Designing a two-helix minibinder against a Flavobacteriales antibiotic biosynthesis monooxygenase

The surface covered here is a helical face of an antibiotic biosynthesis monooxygenase from Flavobacteriales, together with the strand beside it. It mixes greasy side chains with polar ones and a few lysines. The binder is a minibinder of 71 residues. Everything below, structures and outcomes alike, is a structure prediction model's opinion of the interface; nothing was measured in a lab.

Target sequence: MKNLEVIALIKFKAEQVSEILDSLKVLVEESRKEKGCIKYNLIEDIDTEGHFIMSETWESQEALNLHNQTKHFINFVDLVKEKNAEVIVYKGNNKFH
Starting binder sequence: SMNADELMIAILIDQISSLFIELFDALRSGGEEQSEEEEEERRRRIRRLIRQIIRAFPRLIKAIEELAASQ

This is the structural model for those sequences.
């Protein structure tokens, strides 16, 4: 019924950016192809190189569950592990939309 | 903030929790007013939700084991 909004704060080190951008691009491109994906935008922090925000909108919890089982998402989690990156995740509803 | 292993655990807990909520709702939706076809669809949904939960637990256990191994 209600769309889910997800904000992921993703923290890589500045020196890792050149080696990870291609993987983040694949994540964005493949996620946007998913049937239940309404929005999937990678935002780079202007002030802190290596810090990103993924701004996502999903049709349902089931769509988000399917996303979390995809190869492109699992590859991203593997990248987070390899690079010792850190993530903060918020999930909510659009309050006034 | 979370590392990769913690992130995977959090994701799997969220997924499993959502499946249990759906299962509980499906269990409560049966009743006197439903046709035989509607009851059969409900039973199929319940079985599907149970299978999804069963498949998710080994992934959660693996994620927990990976976090423990990294400690």
């Amino acid at each position: 019924m209600k769309n889910l909004e997800v904000i992921a704060l993703i923290k890589f080190k500045a020196e890792q950016v050149s080696e990870i951008l291609d993987s983040l691009k694949v994540l964005v491109e493949e996620s946007r192809k998913e049937k239940g994906c309404i929005k999937y935008n990678l935002i780079e922090d202007i002030d802190t190189e290596g810090h990103f925000i993924m701004s996502e909108t999903w049709e349902s919890q089931e769509a988000l569950n399917l996303h979390n089982q995809t190869k492109h998402f699992i590859n991203f989690v593997d990248l987070v592990k390899e690079k010792n990156a850190e993530v903060i995740v918020y999930k909510g509803n659009n309050k006034f939309h | 903030s979370m590392n990769a292993d913690e992130l995977m655990i959090a994701i799997l807990i969220d997924q499993i929790s959502s499946l249990f909520i759906e299962l509980f709702d499906a269990l409560r939706s049966g009743g006197e007013e439903q046709s035989e076809e509607e009851e059969e669809e409900r039973r199929r949904r319940i079985r599907r939700l149970i299978r999804q939960i069963i498949r998710a637990f080994p992934r959660l256990i693996k994620a927990i084991e990976e976090l423990a191994a990294s400690q």

On the target, the helical part of the site includes Gln61, Asn65, Asn68, Gln69, Phe73, Val77, Val80 and Lys81, and the strand part runs from Glu86 to Lys91. In the starting model, the binder's N-terminal loop (Ser1 to Asn3) lay along the strand. Its first helix supplied most of the contacts: Leu7 on Val87, Met8 on Val77, Ile11 on Asn68 and Phe73, Gln15 on Asn65. Asp5 and Glu66 both formed salt bridges with Lys81, and Asp14 formed one with Lys91. Each variant was compared with the current lead, which changed only when a variant was predicted to be better.

The first variant had leucine in place of Asn3, leucine in place of Met8 and tyrosine in place of Glu66. It was computed to be strongly unfavorable, and the lead stayed. Asn3, in the loop, had only grazed the target's Ala85, while Met8 sat on Val77 and Glu66, in the second helix, paired with Lys81. The model could no longer place this variant with confidence, so the blame cannot be divided among the three.

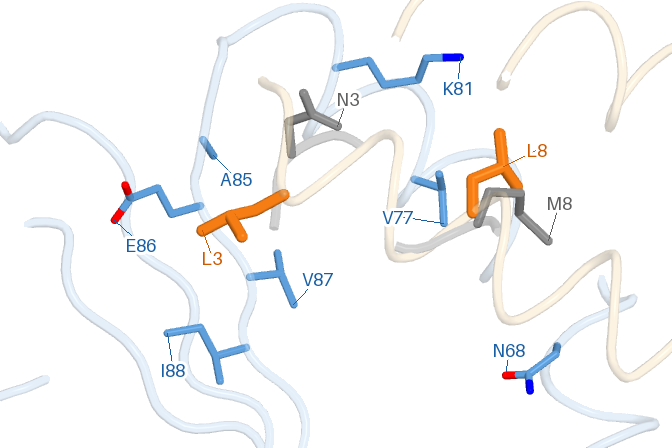
Close-up of leucine in place of Asn3 and of Met8, near target residues Val77, Lys81 and Val87 (old side chains gray, new ones orange, target blue). These views use one predicted model apiece and draw its polar contacts as dashes; some don't hold up in repeat predictions, and the text doesn't count them.

The next variant combined proline in place of Ala4, asparagine in place of Asp5 and glutamate in place of Gln52. It was a much poorer predicted binder and was dropped. Ala4, early in the first helix, had rested on the target's Val80 and Lys81, next to Asp5 and its salt bridge. No reliable placement came back. Proline fits poorly within helices, which may have contributed.

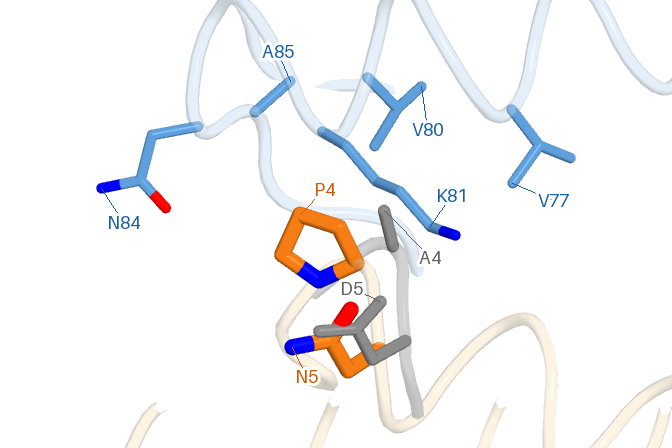
Close-up of proline in place of Ala4 and asparagine in place of Asp5, near target residues Val80 and Lys81.

Aspartate in place of Gln15 and tryptophan in place of Glu66 came next, and the pair was predicted to be strongly deleterious. Gln15, midway along the first helix, had lain against the target's Asn65; Glu66 had held Lys81. The binder's position became uncertain. Putting a charge into the packed spot at 15 was possibly costly, though the tryptophan was never tested apart from it.

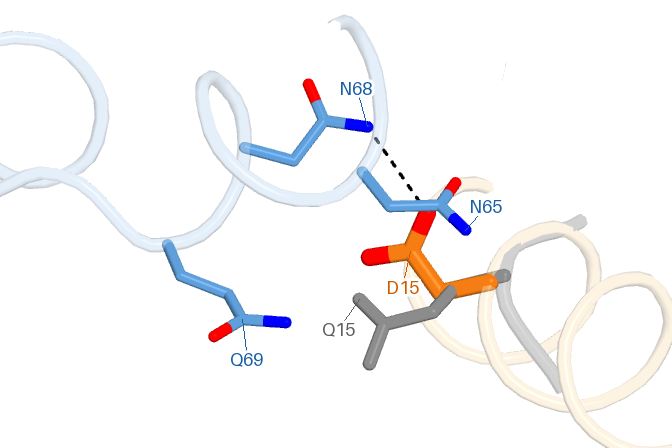
Close-up of aspartate in place of Gln15, near target residues Asn65, Asn68 and Gln69.

Another variant had alanine in place of Leu7 and lysine in place of Arg59. It was computed to be far less favorable than the lead, which was kept. Leu7 had covered the target's Val87, whereas Arg59, in the second helix, had only brushed Gln69. With no dependable pose to inspect, the likeliest reason is size: alanine is too small to fill leucine's place on Val87.

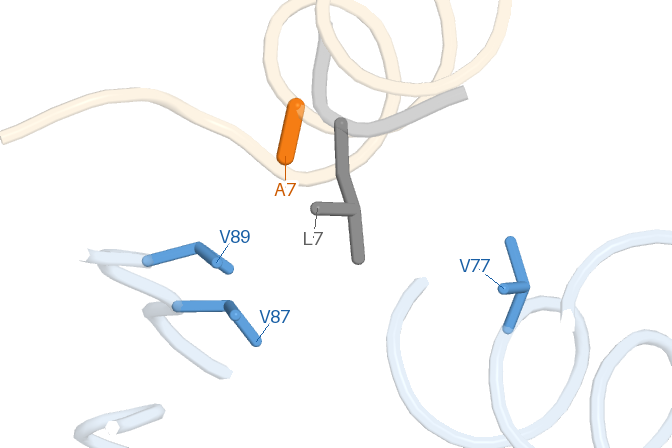
Close-up of alanine in place of Leu7, near target residues Val77, Val87 and Val89.

Leucine in place of Gln15 was then paired with arginine in place of Glu66. This was a poorer predicted binder, by a plain margin, and was not carried forward. Leu15 still packed against the target's Asn65, and Met2 gained contact with Val89. At position 66, however, a salt bridge with Lys81 had become two positive charges facing each other, a probable source of the loss.

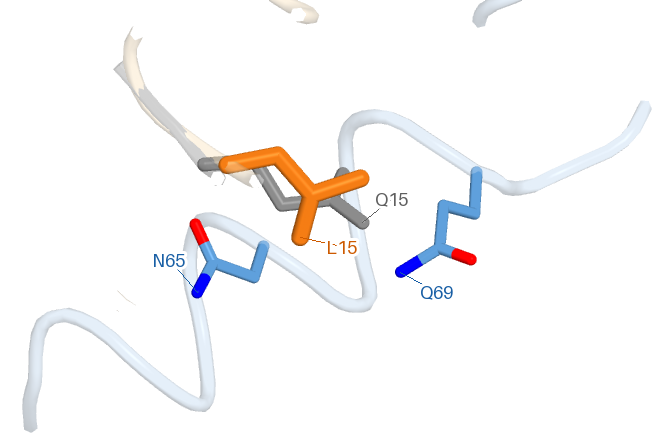
Close-up of leucine in place of Gln15, near target residues Asn65 and Gln69.

Tyrosine in place of Met2 and serine in place of Glu22 made up the following variant, predicted to be strongly deleterious. The loop residue at 2 kept its backbone-to-backbone hydrogen bond with the target's Val87. Serine even removed the like charge that Glu22 had held near Glu62. The listed contacts therefore do not explain the drop, and the lead was unchanged.

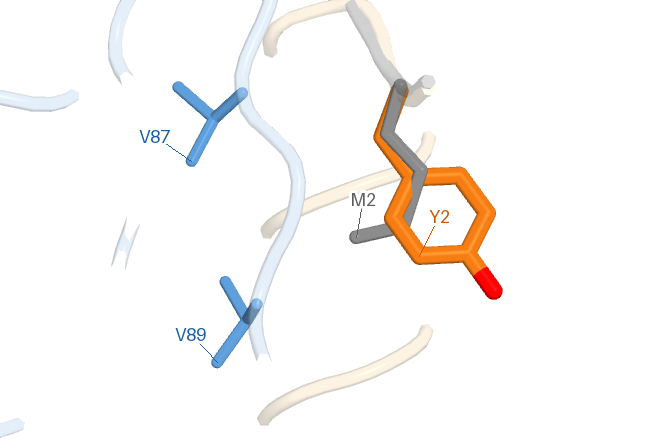
Close-up of tyrosine in place of Met2, near target residues Val87 and Val89.

A triple variant carried alanine in place of Leu7, serine in place of Ile11 and methionine in place of Gln15. It was computed to be strongly unfavorable and was set aside. These three residues had lined the first helix against the target's Val87, Asn68, Phe73 and Asn65. The model lost confidence in the placement. Two smaller side chains probably left too little greasy surface, but the mutations were not separated.

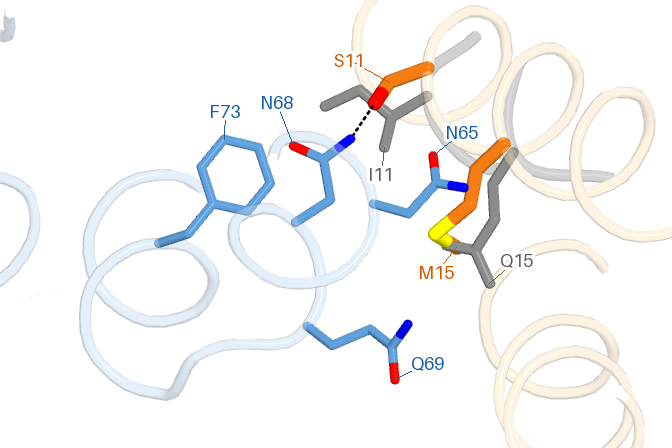
Close-up of serine in place of Ile11 and methionine in place of Gln15, near target residues Asn65, Asn68, Gln69 and Phe73.

With aspartate in place of Ser1, asparagine in place of Met2 and phenylalanine in place of Ile11, the result was a much poorer predicted binder, and the lead stood. Ser1 had hydrogen-bonded to the target's Glu86; Asp1 merely grazed it, perhaps because both are negative. Asn2 shifted to Lys81 and Asn84, giving up its bond with Val87, which Asn3 picked up instead. Phe11 kept Asn68 and Phe73 and added Val89, but the salt bridge from Glu66 to Lys81 was gone.

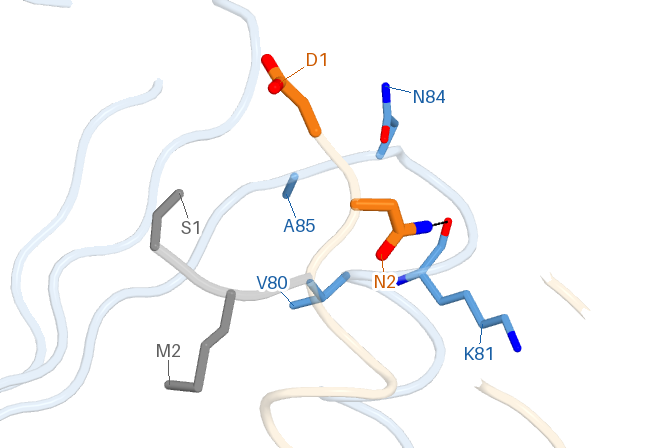
Close-up of aspartate in place of Ser1 and asparagine in place of Met2, near target residues Val80, Lys81, Asn84 and Ala85, with the old binder laid onto the new pose.

Histidine in place of Met2, together with leucine in place of Arg59, was predicted to be strongly deleterious too. His2 held the backbone pairing with the target's Val87 and added contact with Ile88. Its neighbor Ser1 lost both its hydrogen bond to Glu86 and its packing on Ile88, and Leu59 no longer reached Gln69. Which loss mattered most is unclear; the lead remained.

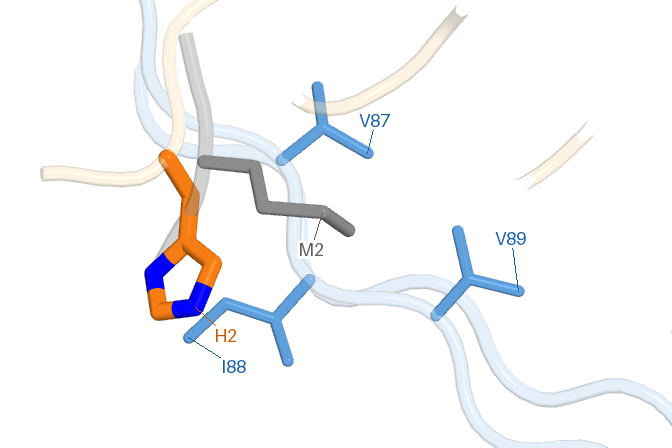
Close-up of histidine in place of Met2, near target residues Val87, Ile88 and Val89.

The next variant exchanged two greasy residues for close relatives: valine in place of Leu7 and leucine in place of Ile11. It was computed to be far less favorable, and neither mutation was kept. Val7 still touched the target's Val87, while Leu11 stayed on Phe73 but left Asn68. Valine's smaller size may have weakened the first contact, though the pair was not split.

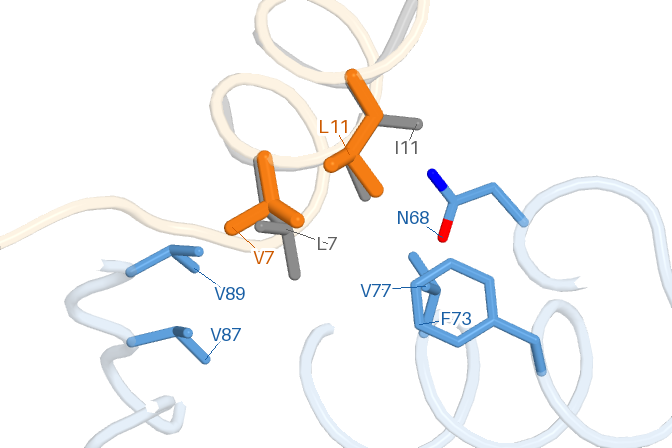
Close-up of valine in place of Leu7 and leucine in place of Ile11, near target residues Asn68, Phe73, Val77, Val87 and Val89.

Valine in place of Ile11 and methionine in place of Gln15 followed. The pair was predicted to be beneficial, and this variant became the current lead. Val11 preserved the contacts with the target's Asn68 and Phe73. Met15 stayed on Asn65 and also reached Gln69, while Met2 gained Val89. Methionine's long, greasy side chain plausibly helped, but the two mutations share the credit.

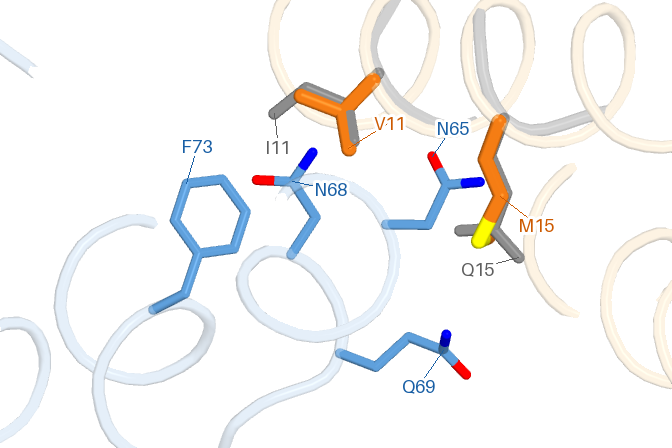
Close-up of valine in place of Ile11 and methionine in place of Gln15, near target residues Asn65, Asn68, Gln69 and Phe73.

From that lead, a variant was built with methionine in place of Val11, phenylalanine in place of Met15 and glycine in place of Arg59. It was a much poorer predicted binder, so the lead held. Met11 kept the target's Asn68 and Phe73, but Phe15 lost Gln69, Gly59 touched nothing, and Glu66 released Lys81. The bulky, stiff ring at 15 may have fitted less well than methionine.

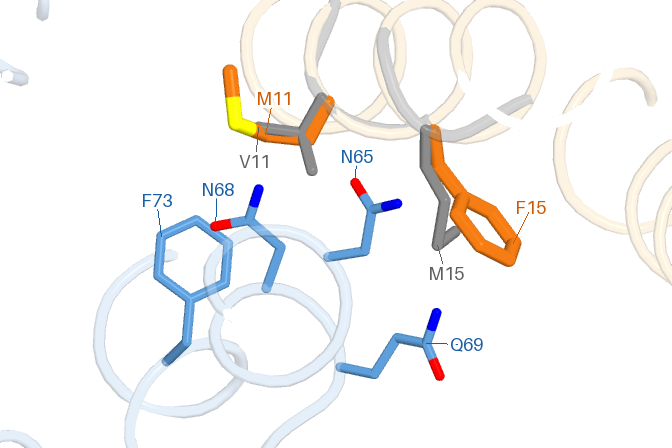
Close-up of methionine in place of Val11 and phenylalanine in place of Met15, near target residues Asn65, Asn68, Gln69 and Phe73.

Tyrosine in place of Asp5, methionine in place of Leu19 and leucine in place of Ala56 were introduced together. The variant was a better predicted binder and became the current lead. Tyr5 traded a salt bridge with the target's Lys81 for packing against that same lysine, something an aromatic ring can do well. Met19 and Leu56 made only marginal contact, with Asn65 and Gln69. Arg55 gained a hydrogen bond to Gln69, and Glu66 lost its salt bridge. No single mutation can claim the gain.

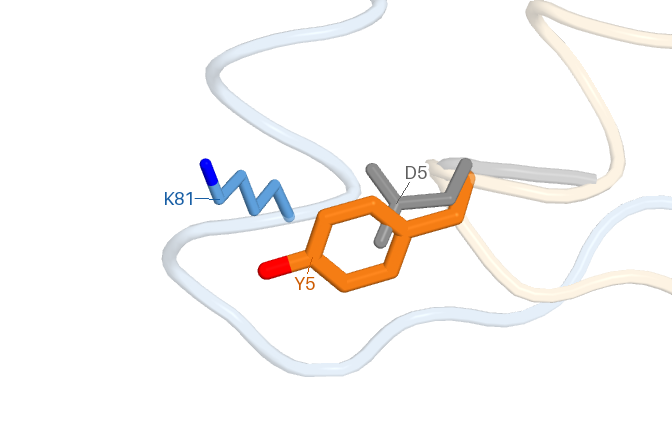
Close-up of tyrosine in place of Asp5, near target residue Lys81.

Alanine in place of Ile61 and glutamate in place of Lys62 were predicted to be neutral, and the lead was retained. Both positions are in the second helix, and neither touched the target before or after, which probably explains the indifference.

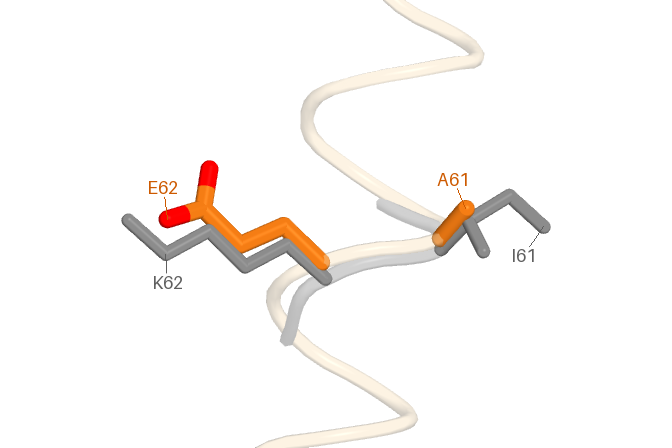
Close-up of alanine in place of Ile61 and glutamate in place of Lys62, with no target residue close enough to be drawn.

Arginine in place of Asp14, glycine in place of Ser18 and methionine in place of Arg55 gave a variant computed to be strongly unfavorable. Asp14 had bonded to the target's Gln61 and Lys91, Ser18 to Asn65, and Arg55 to Gln69. The model found no trustworthy placement. Reversing the charge opposite Lys91 is a likely contributor, though all three polar contacts were disturbed at once. The lead stayed.

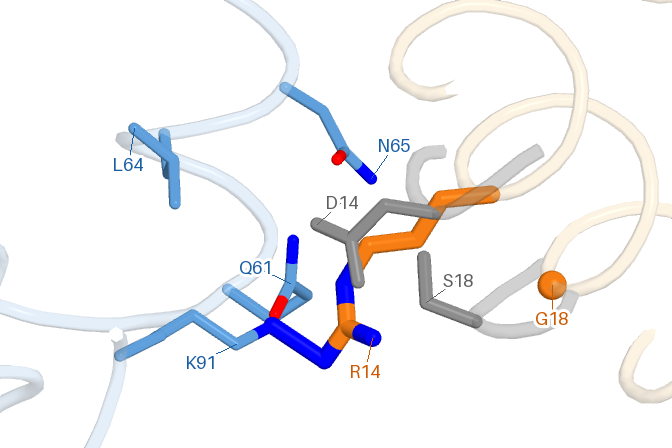
Close-up of arginine in place of Asp14 and glycine in place of Ser18, near target residues Gln61, Leu64, Asn65 and Lys91.

Threonine in place of Val11, with alanine in place of Ser29, was predicted to be neutral and was not adopted. Thr11 remained against the target's Asn68 and Phe73, and position 29 was clear of the target throughout. Threonine is close to valine in size, which may be why the swap was tolerated.

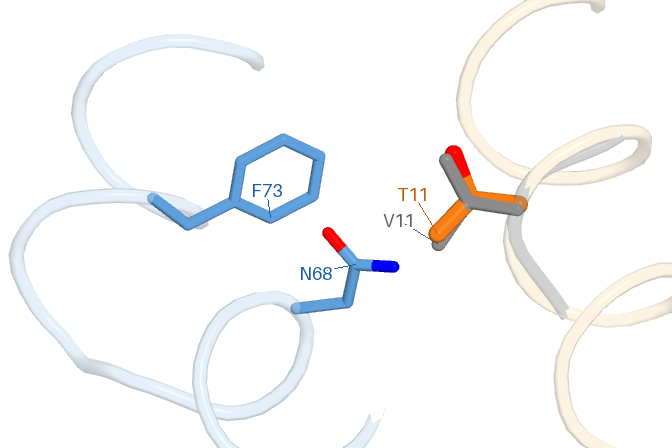
Close-up of threonine in place of Val11, near target residues Asn68 and Phe73.

Serine in place of Ala63 and glutamate in place of Ala68 also came out level with the lead, which did not change. Neither second-helix position met the target in either model. Glu22 did drift near the target's Glu62, a like-charge approach with no visible predicted cost.

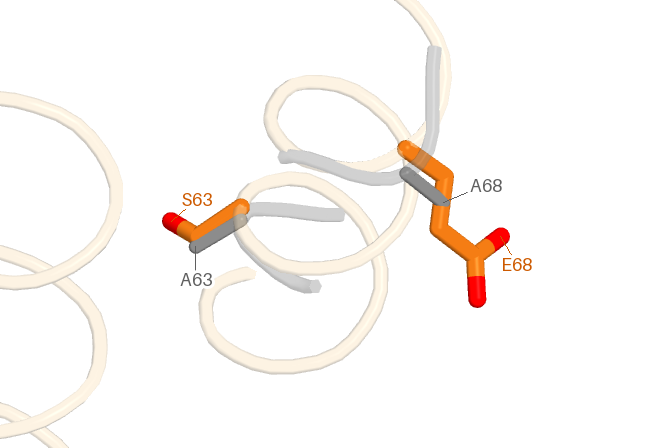
Close-up of serine in place of Ala63 and glutamate in place of Ala68, with no target residue close enough to be drawn.

Threonine in place of Ala26 and alanine in place of Ser29 were computed to make no real difference, and the lead was kept. Both lie toward the far end of the first helix, out of the target's reach before and after.

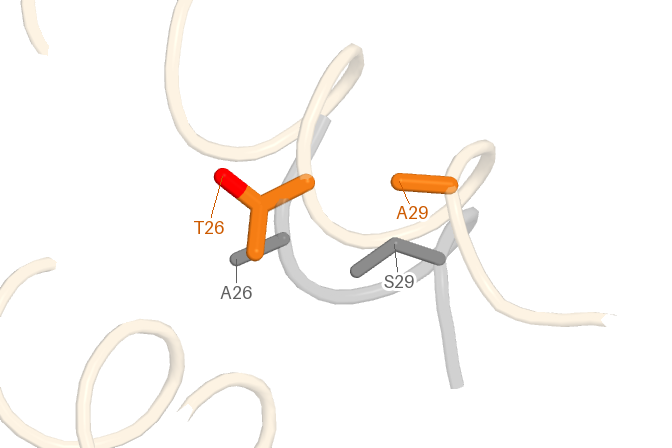
Close-up of threonine in place of Ala26 and alanine in place of Ser29, with no target residue close enough to be drawn.

The best predicted design was therefore the lead carrying Tyr5, Val11, Met15, Met19 and Leu56.

Final binder sequence: SMNAYELMIAVLIDMISSMFIELFDALRSGGEEQSEEEEEERRRRIRRLIRQIIRLFPRLIKAIEELAASQ

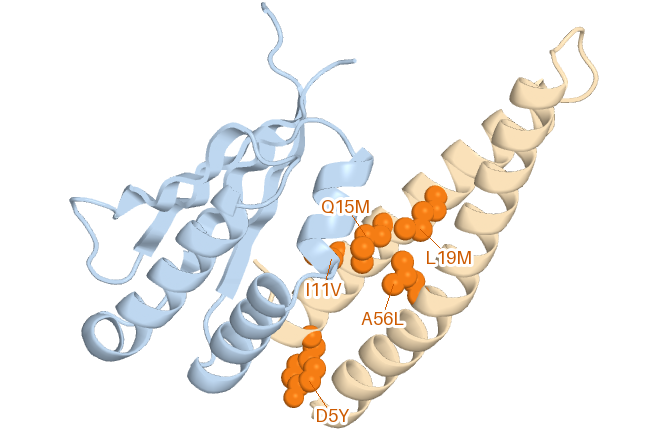
The whole final complex, target pale blue and binder pale orange, with the side chains that differ from the start as orange spheres.

What this target wants, as far as the predictions go, is a first helix with a greasy stripe and well-placed polar contacts. They favor leucine at 7 over Val87: alanine and valine appeared only in much poorer variants, always with other mutations. At 11, against Asn68 and Phe73, isoleucine, valine and threonine all served, while serine, phenylalanine, leucine and methionine came only in losing combinations. At 15, methionine looks best beside Asn65 and Gln69, though it did not rescue the variant with Ala7 and Ser11. Tyrosine at 5 suits Lys81, on the evidence of one combined variant.

Keep methionine at 2, since tyrosine, asparagine and histidine all accompanied large predicted losses, even where the backbone bond to Val87 survived. Keep aspartate at 14 facing Lys91, and avoid positive charge there. Avoid it also at 66, near Lys81; the salt bridge from Glu66 seems dispensable, as the final design lacks it. Changes at 59 always coincided with losses, but never alone, so its role is unsettled. Positions 26, 29, 61, 62, 63 and 68 tolerated the mutations tried, and are better used for tuning other properties than for seeking affinity.